Recognition of a bacterial DUF4258 protein by a nanobody

A surface that mixes charged and nonpolar groups poses a chemical problem: a partner must cover the hydrocarbon without stripping water from polar atoms it cannot pair with. This site on a bacterial DUF4258 domain-containing protein is such a surface, largely helical, with aspartate and glutamate beside alanine, methionine and leucine. The partner here is a nanobody. All structures and binding effects are model predictions, and experiments might show something different.

The target sequence is: MKIIRDCFGRSIRLTDERMAHILQHPEMIDMEAEIDRVLQSPSEVRLSRSDQSVQLFYEYYAKTRVGGKWLSVVVKYANDDGFVVTAYLTDRLKPGECIWPKK

The starting nanobody is: QVQLQESGGGLVQAGGSLRLSCAASGSITSSTVAGWYRQAPGKQREFVAISIGKQPNYAGSVKGRFTISRDNAKNTVYLQMNSLEPEDTAVYYCNVYKKGRAYWGQGTQVTVSA

Predicted complex (target, then binder):
Amino acid sequence: MKIIRDCFGRSIRLTDERMAHILQHPEMIDMEAEIDRVLQSPSEVRLSRSDQSVQLFYEYYAKTRVGGKWLSVVVKYANDDGFVVTAYLTDRLKPGECIWPKK
Amino acid sequence: QVQLQESGGGLVQAGGSLRLSCAASGSITSSTVAGWYRQAPGKQREFVAISIGKQPNYAGSVKGRFTISRDNAKNTVYLQMNSLEPEDTAVYYCNVYKKGRAYWGQGTQVTVSA
Repeated sequence: MKIIRDCFGRSIRLTDERMAHILQHPEMIDMEAEIDRVLQSPSEVRLSRSDQSVQLFYEYYAKTRVGGKWLSVVVKYANDDGFVVTAYLTDRLKPGECIWPKK
Repeated sequence: QVQLQESGGGLVQAGGSLRLSCAASGSITSSTVAGWYRQAPGKQREFVAISIGKQPNYAGSVKGRFTISRDNAKNTVYLQMNSLEPEDTAVYYCNVYKKGRAYWGQGTQVTVSA
């Protein structure tokens, strides 16, 4: 397990089991270091509409195994602590309230 | 930092078997997450098998033919490959997960001839 400080200063846990799950997707094999970077310095963070304890961290990458894509890192929070649920490459940001950058 | 070394690759005829070994430069415990991936010529590296706790998981293309196992006393992870097909030809990589990070070996070549 490792702990990453997110852009809000919160502690995010990334377990070995979650990293292993993420890397089962072939396009994610080269994205391991980017998960840390997106949590620390995202372009945008959105609240999940379906689960208010979930936030999605986004950063765009012009060159991935599948071309230009957004990296989405999905974090579930309880109080001041969170953990990575999953991460994936996507063409679109999910709808939801943008909470980062701060206005 | 973890160092991994694969062995046991080679040339085998279709229908044959091989057992790959992965020696780790540190203690492997029952909580250690370990896996096998492969890369065929001209393709991207892909998932083969993973050992998470007691329950292994396999790629659909190898399920029922391949078995991941480990010997923690020897700091070694294994991949038993049965009923090999030419499509299994690839460089096979083991990996270990520690502190939220994946560590990879240098790979061992498996070649399955018709």

Numbering runs sequentially along each chain and follows no antibody scheme. At the start, the nanobody's CDR3 loop lays Tyr97 across target Asp16, Met19, Ala20 and Leu23. The same loop makes backbone hydrogen bonds from Lys99 and Gly100 to target Asp16, and from Ala102 to target Glu32. Val33 in CDR1 and Ile50 and Ile52 in CDR2 meet the target between Asp16 and Ala20, while framework residues reach target Leu23, Gln24, Ile29 and Arg65. Each trial applies script-chosen swaps to the best nanobody so far, called the parent, and is judged against it.

Trial 1 changes glycine 100 to threonine and alanine 102 to glycine, which is expected to hurt binding. In the parent, these CDR3 residues bond through their backbones to target Asp16 and Glu32. The variant cannot be placed reliably on the target, so its contacts are unknown. Threonine restricts a backbone and glycine loosens it, and either could disturb those bonds.

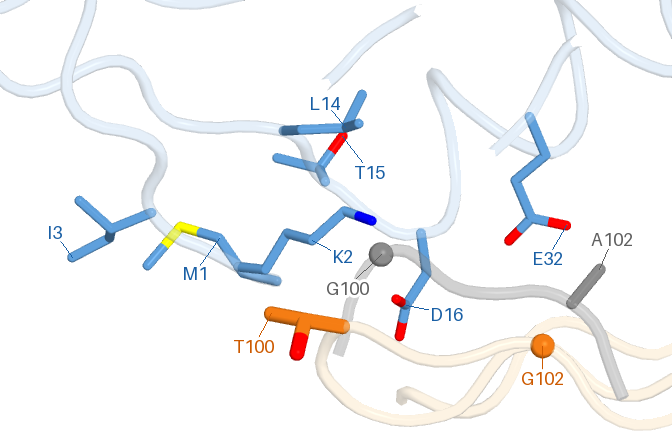
Glycine 100 to threonine and alanine 102 to glycine, overlaid on the parent's pose, with old side chains gray, new ones orange and target residues, including Asp16 and Glu32, blue. Throughout, dashed lines are the polar contacts of just the one model drawn; a bond that most other predictions lack is treated as absent in the text.

Trial 2, lysine 99 to arginine with glycine 100 to methionine, is strongly disfavored by the calculation. Both original residues make backbone bonds to target Asp16, and no dependable binding geometry emerges after the swaps. Arginine preserves the charge, so the long side chain replacing glycine is the likelier cause.

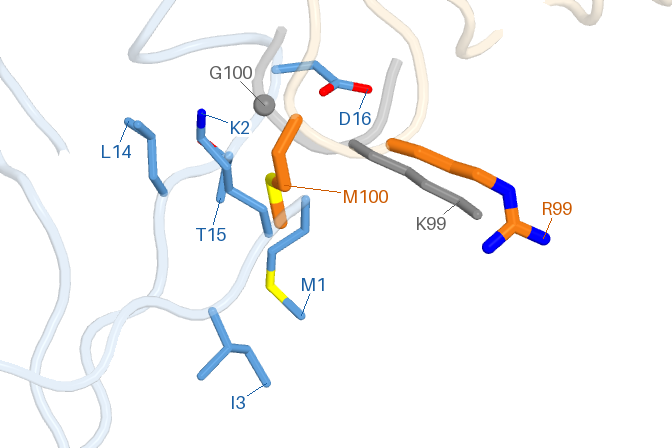
Lysine 99 to arginine and glycine 100 to methionine, overlaid on the parent's pose near target Lys2 and Asp16.

In trial 3, isoleucine 50 to leucine and tyrosine 97 to glutamine are predicted to destabilize the complex greatly. The parent's Ile50 rests on target Ala20, part of the helical patch that its Tyr97 also covers. The variant's placement is uncertain, but flexible, polar glutamine is plausibly a poor substitute for a broad ring.

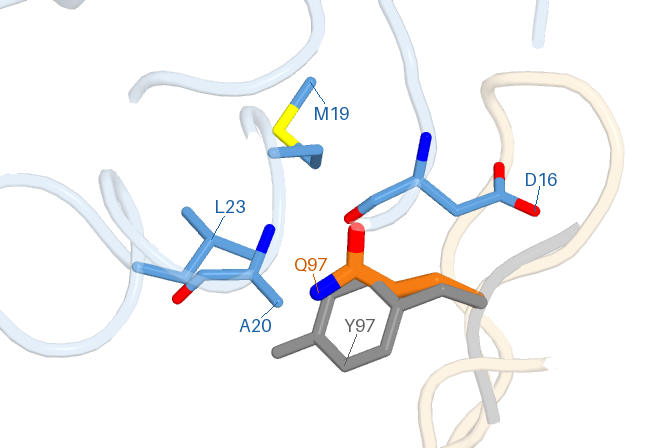
Tyrosine 97 to glutamine, overlaid on the parent's pose beside target Asp16, Met19, Ala20 and Leu23.

Trial 4 changes valine 33 to isoleucine and lysine 54 to glutamate, and the pair is expected to help. Ile33 lies against target Asp16 and Glu17 as valine did, adding a carbon while keeping the branch next to the backbone. Position 54 in CDR2 has no lasting target contact with either charge, and Tyr97 loses its contact with target Leu23. These contacts do not explain the gain. Both swaps pass into the new parent.

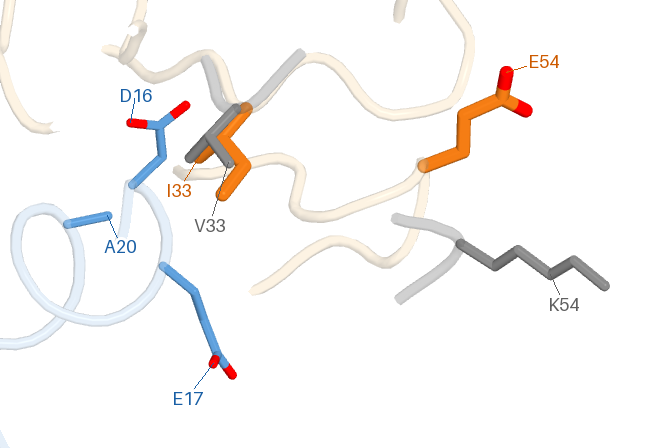
Valine 33 to isoleucine and lysine 54 to glutamate, with target Asp16, Glu17 and Ala20.

Trial 5 takes tyrosine 97 to arginine and alanine 102 to glutamine, a combination the calculation heavily disfavors. The parent's ring covers target Asp16, Met19 and Ala20, and its Ala102 backbone bonds to target Glu32. No trustworthy arrangement replaces these contacts. Arginine might seem suited to aspartate, but it probably matches the neighboring methionine and alanine poorly.

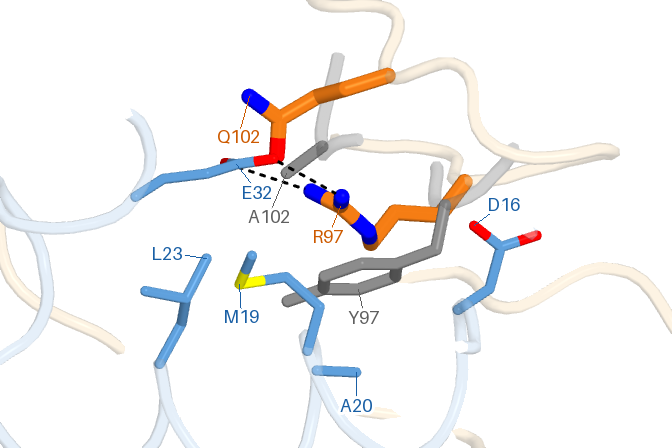
Tyrosine 97 to arginine and alanine 102 to glutamine, with target Asp16, Met19, Ala20 and Glu32.

Trial 6 combines serine 31 to threonine, isoleucine 33 to valine, glycine 53 to arginine and lysine 99 to aspartate. The set is expected to hurt badly. Arg53 gains a salt bridge to target Glu17 and Tyr97 regains target Leu23, but Val33 keeps only target Asp16, and framework Gln44 leaves target Pro26. Position 31 stays out of steady contact. Asp99 retains the backbone bond to target Asp16, although it may bring like charges together. A new salt bridge evidently does not ensure a better prediction.

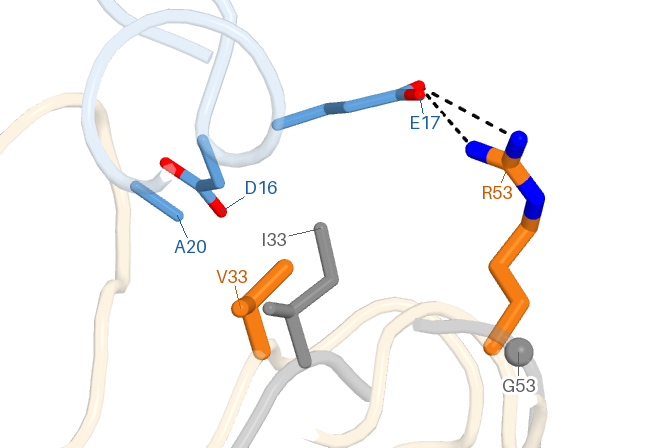
Isoleucine 33 to valine and glycine 53 to arginine, with target Asp16, Glu17 and Ala20.

For trial 7, tyrosine 97 to arginine and lysine 99 to aspartate, the prediction is a much less stable complex. Both parent residues engage target Asp16, by packing and by a backbone bond respectively, whereas the variant finds no convincing fit. Losing the ring and putting an acid near an acid could each contribute.

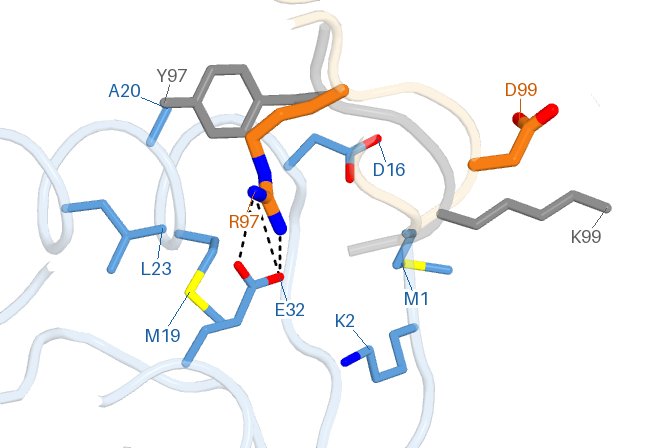
Tyrosine 97 to arginine and lysine 99 to aspartate, with target Lys2, Asp16, Met19 and Ala20.

Trial 8 swaps isoleucine 50 to lysine and glycine 100 to serine, and is strongly disfavored. In this parent Ile50 only grazes target Ala20 and Gln24, while Gly100 bonds to target Asp16. The new contacts are unresolved. Lysine would bring a charge to an uncharged spot, and even serine may limit the backbone angles that glycine allows.

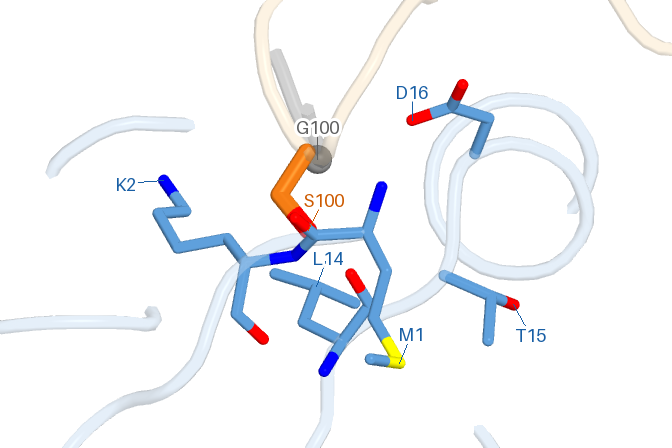
Glycine 100 to serine, overlaid on the parent's pose near target Lys2, Thr15 and Asp16.

Asparagine 57 to valine and lysine 98 to aspartate, in trial 9, are predicted to destabilize the complex severely. The parent's Asn57 has no persistent contact, and its Lys98 merely brushes target Asp16, yet the variant has no reliable orientation. The contacts explain little, though reversing a charge near that aspartate may cause repulsion.

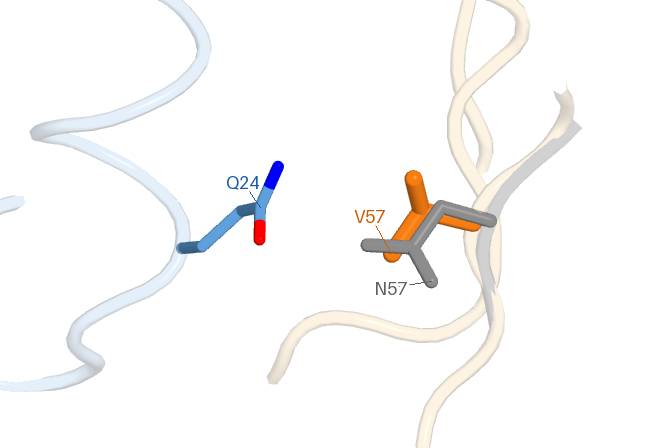
Asparagine 57 to valine, overlaid on the parent's pose near target Gln24.

Trial 10 changes isoleucine 33 to leucine and asparagine 57 to serine, which is expected to hurt considerably. Of the two parent residues, only Ile33 steadily touches the target, at Asp16 and Glu17, and the variant's fit is undetermined. Leucine has the same mass but branches farther out, so shape may matter here, although Asn57 could have an indirect role.

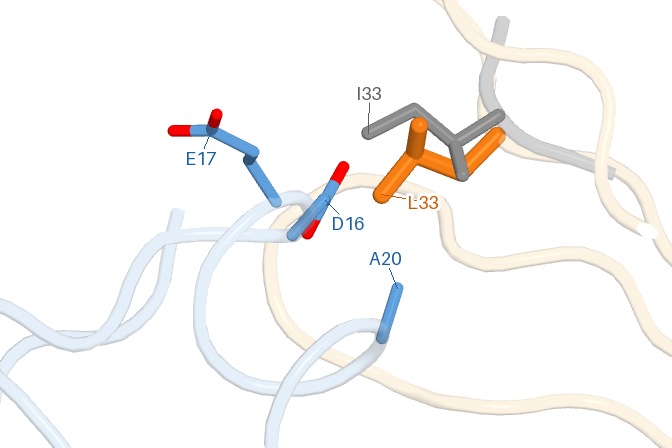
Isoleucine 33 to leucine, overlaid on the parent's pose beside target Asp16, Glu17 and Ala20.

Trial 11, glycine 53 to asparagine with glutamine 55 to asparagine, is favored by the calculation. Neither CDR2 position holds a steady target contact before or after, so direct interactions do not account for the result. An effect on loop shape is possible. Both asparagines are carried forward in the new parent.

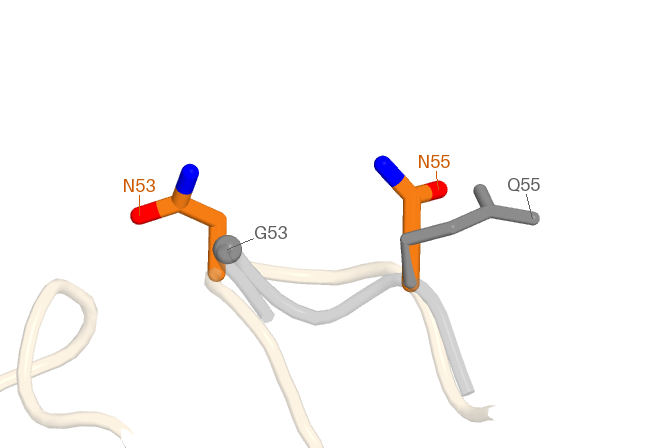
Glycine 53 to asparagine and glutamine 55 to asparagine, with no target residue close enough to draw.

Trial 12 brings together threonine 29 to serine, isoleucine 33 to valine, asparagine 55 to glutamine and proline 56 to valine. A large destabilization is predicted. Among these positions only 33 rests on the target, at Asp16 and Glu17, and the variant cannot be positioned with confidence. Since valine made those same contacts at the start, loss of proline's constraint on CDR2 is a reasonable suspect.

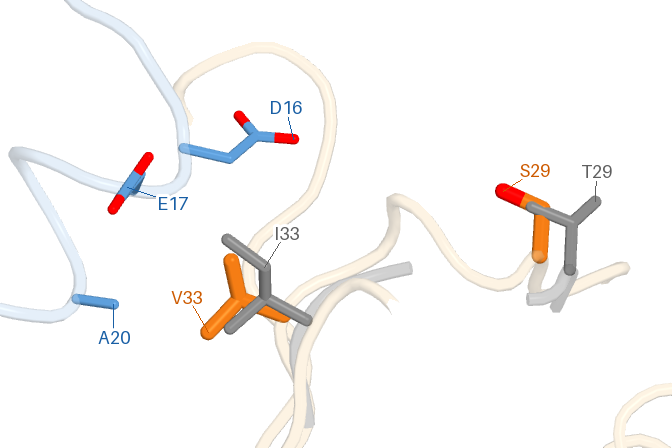
Isoleucine 33 to valine and threonine 29 to serine, overlaid on the parent's pose with target Asp16, Glu17 and Ala20.

In trial 13, isoleucine 33 to arginine and isoleucine 50 to methionine are sharply disfavored. The parent's Ile33 sits against target Asp16 and Glu17, and its Ile50 lightly meets target Ala20 and Gln24. No clear binding mode survives. Arginine complements the acids in charge, but these positions may lack room for longer chains.

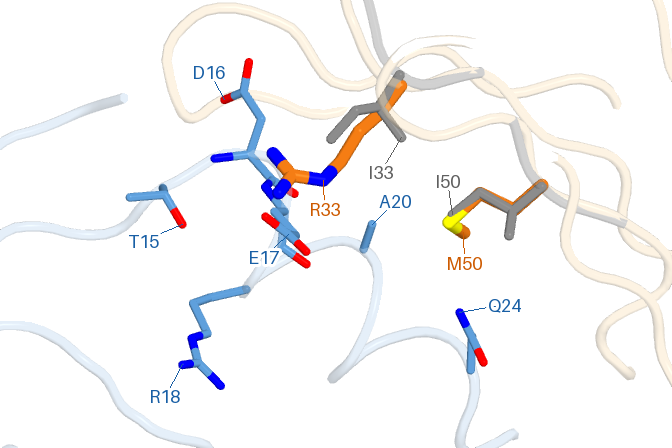
Isoleucine 33 to arginine and isoleucine 50 to methionine, overlaid on the parent's pose with target Asp16, Glu17, Ala20 and Gln24.

Trial 14 changes isoleucine 33 to asparagine and glycine 100 to tyrosine, and is expected to hurt greatly. The parent's Gly100 now makes backbone bonds to both Lys2 and Asp16 of the target, while the variant's contacts cannot be assigned. A bulky ring could disrupt that close approach, and asparagine may pack less well than isoleucine on target Asp16 and Glu17.

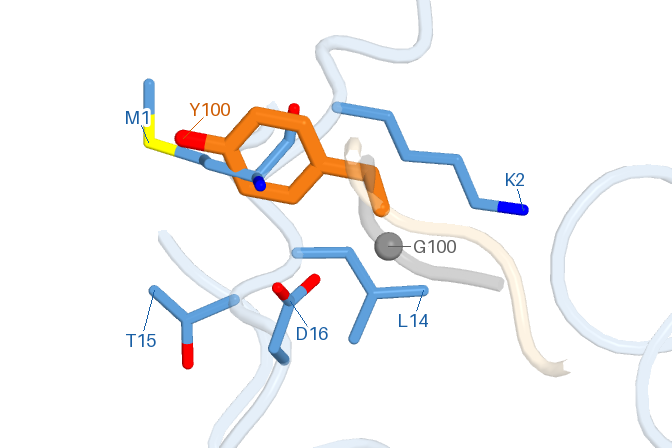
Glycine 100 to tyrosine, overlaid on the parent's pose near target Lys2 and Asp16.

Trial 15 alters CDR3 with tyrosine 97 to lysine, lysine 98 to arginine, glycine 100 to alanine and arginine 101 to lysine. The calculation strongly disfavors it and gives no credible placement. The swaps at 98 and 101 preserve charge where contact is only glancing. Removing the ring from the target helix and adding a methyl group at the hydrogen-bonded glycine seem more consequential.

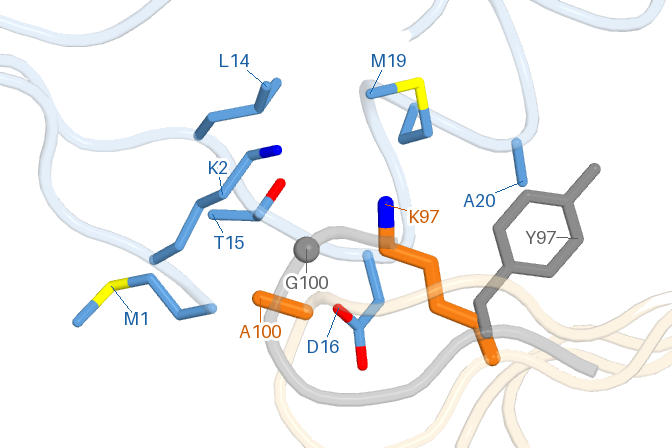
Tyrosine 97 to lysine and glycine 100 to alanine, overlaid on the parent's pose with target Lys2, Asp16, Met19 and Ala20.

Trial 16 applies tyrosine 97 to arginine and alanine 102 to glutamine to the current parent. As in trial 5, the pair is predicted to be highly destabilizing. Packing on target Asp16, Met19 and Ala20 and the bond to target Glu32 again give way to an uncertain fit, so the altered CDR2 apparently does not compensate.

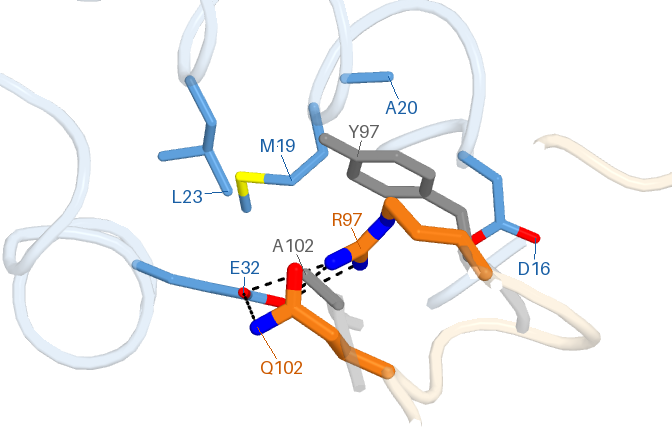
Tyrosine 97 to arginine and alanine 102 to glutamine, beside target Asp16, Met19, Leu23 and Glu32.

Isoleucine 33 to leucine and isoleucine 52 to glycine make up trial 17, which is expected to hurt substantially. Both isoleucines lean on target Glu17 in the parent, and the model leaves the variant's position unsettled. Glycine removes one packing surface while leucine reshapes the other, which probably leaves that part of the helix poorly covered.

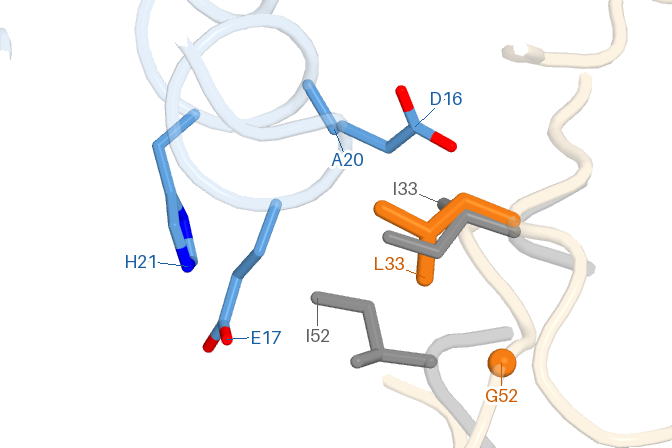
Isoleucine 33 to leucine and isoleucine 52 to glycine, overlaid on the parent's pose with target Asp16, Glu17, Ala20 and His21.

Trial 18 combines serine 31 to valine, isoleucine 33 to valine, isoleucine 50 to valine and lysine 99 to tryptophan. Together they are predicted to stabilize the complex. Val33 keeps the contacts with target Asp16 and Glu17, Trp99 keeps the backbone bond to target Asp16, and position 31 still has no steady partner. Val50 settles against target Gln24, which isoleucine only skimmed. Elsewhere, Ile52 gains packing on target Ala20, Asn53 a hydrogen bond to target Glu17, and framework Arg45 a backbone hydrogen bond to target Arg65. The smaller valines may allow closer seating, though no swap can be credited alone. All four enter the new parent.

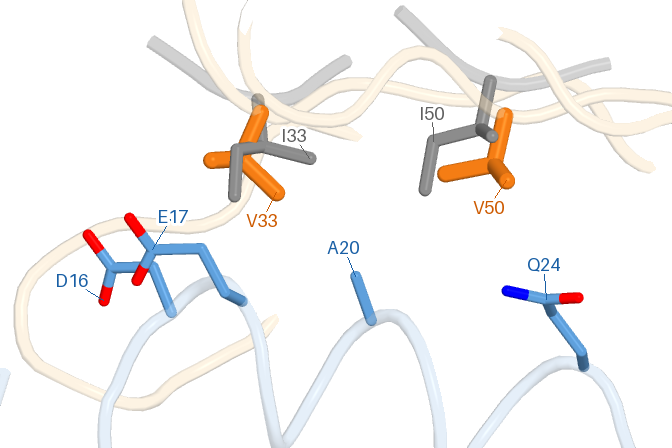
Isoleucine 33 to valine and isoleucine 50 to valine, with target Asp16, Glu17, Ala20 and Gln24.

Trial 19, tyrosine 97 to valine with arginine 101 to leucine, is heavily disfavored by the calculation. The parent's Arg101 lies near the like charge of target Lys2, and leucine removes that pairing without forming a steady contact. However, the nanobody adopts a different pose, with Val97 against target Glu32, whereas tyrosine covered target Asp16, Met19, Ala20 and Leu23. This suggests that a small nonpolar group cannot do the ring's job.

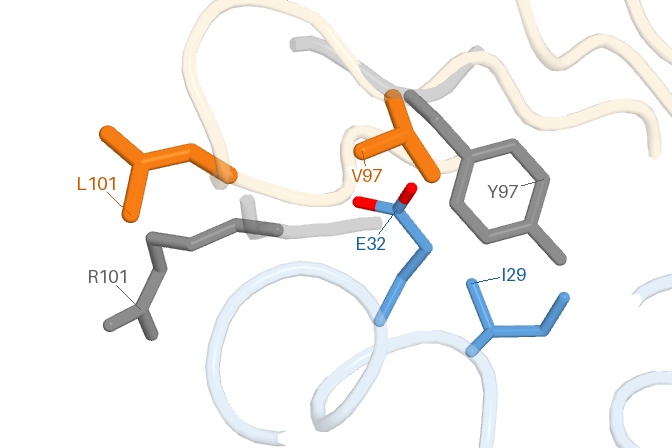
Tyrosine 97 to valine and arginine 101 to leucine, with the parent overlaid on the variant's pose near target Ile29 and Glu32.

The best design overall comes from trial 18. It is strongly favored over the start, and its interface is predicted with confidence. It differs by Val31, Val50, Asn53, Glu54, Asn55 and Trp99, with position 33 back at valine.

Its sequence is: QVQLQESGGGLVQAGGSLRLSCAASGSITSVTVAGWYRQAPGKQREFVAVSINENPNYAGSVKGRFTISRDNAKNTVYLQMNSLEPEDTAVYYCNVYKWGRAYWGQGTQVTVSA

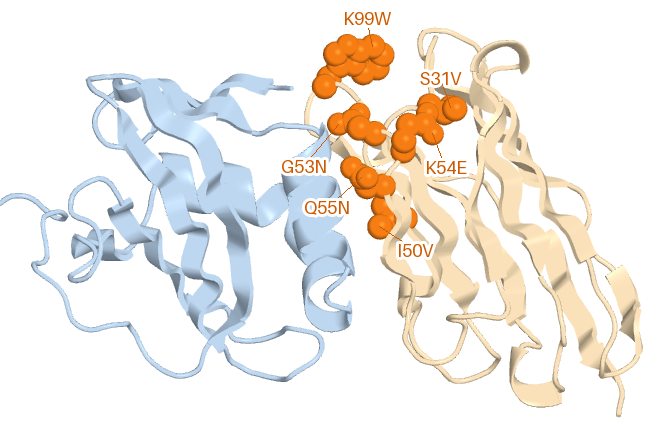
The whole final complex, with the target pale blue, the nanobody pale orange and side chains that differ from the start as orange spheres.

For this target, the predictions favor a CDR3 that lays Tyr97 over the helix and meets target Lys2, Asp16 and Glu32 through backbone bonds from positions 99, 100 and 102. Glycine at 100 and alanine at 102 appear worth keeping, while 99 accepts lysine or tryptophan. Compact, beta-branched side chains suit the adjoining surface: valine or isoleucine at 33 and 50, and isoleucine at 52. The neutral amides of Asn53 and Asn57 supply hydrogen bonds to target Glu17 and Gln24. The framework also contributes, with Tyr37, Phe47 and Trp104 covering target Leu23, Gln24 and Ile29, and Gln44 and Arg45 meeting target Arg65.

Because swaps always come in groups, these preferences are inferences. The predictions disfavor designs that replace the ring at 97, add a side chain at 100, put aspartate at 98 or 99, or place leucine, long chains or polar groups at 33 or 50. Despite the site's acidic residues, they favor close shape matching and backbone hydrogen bonds over added positive charge.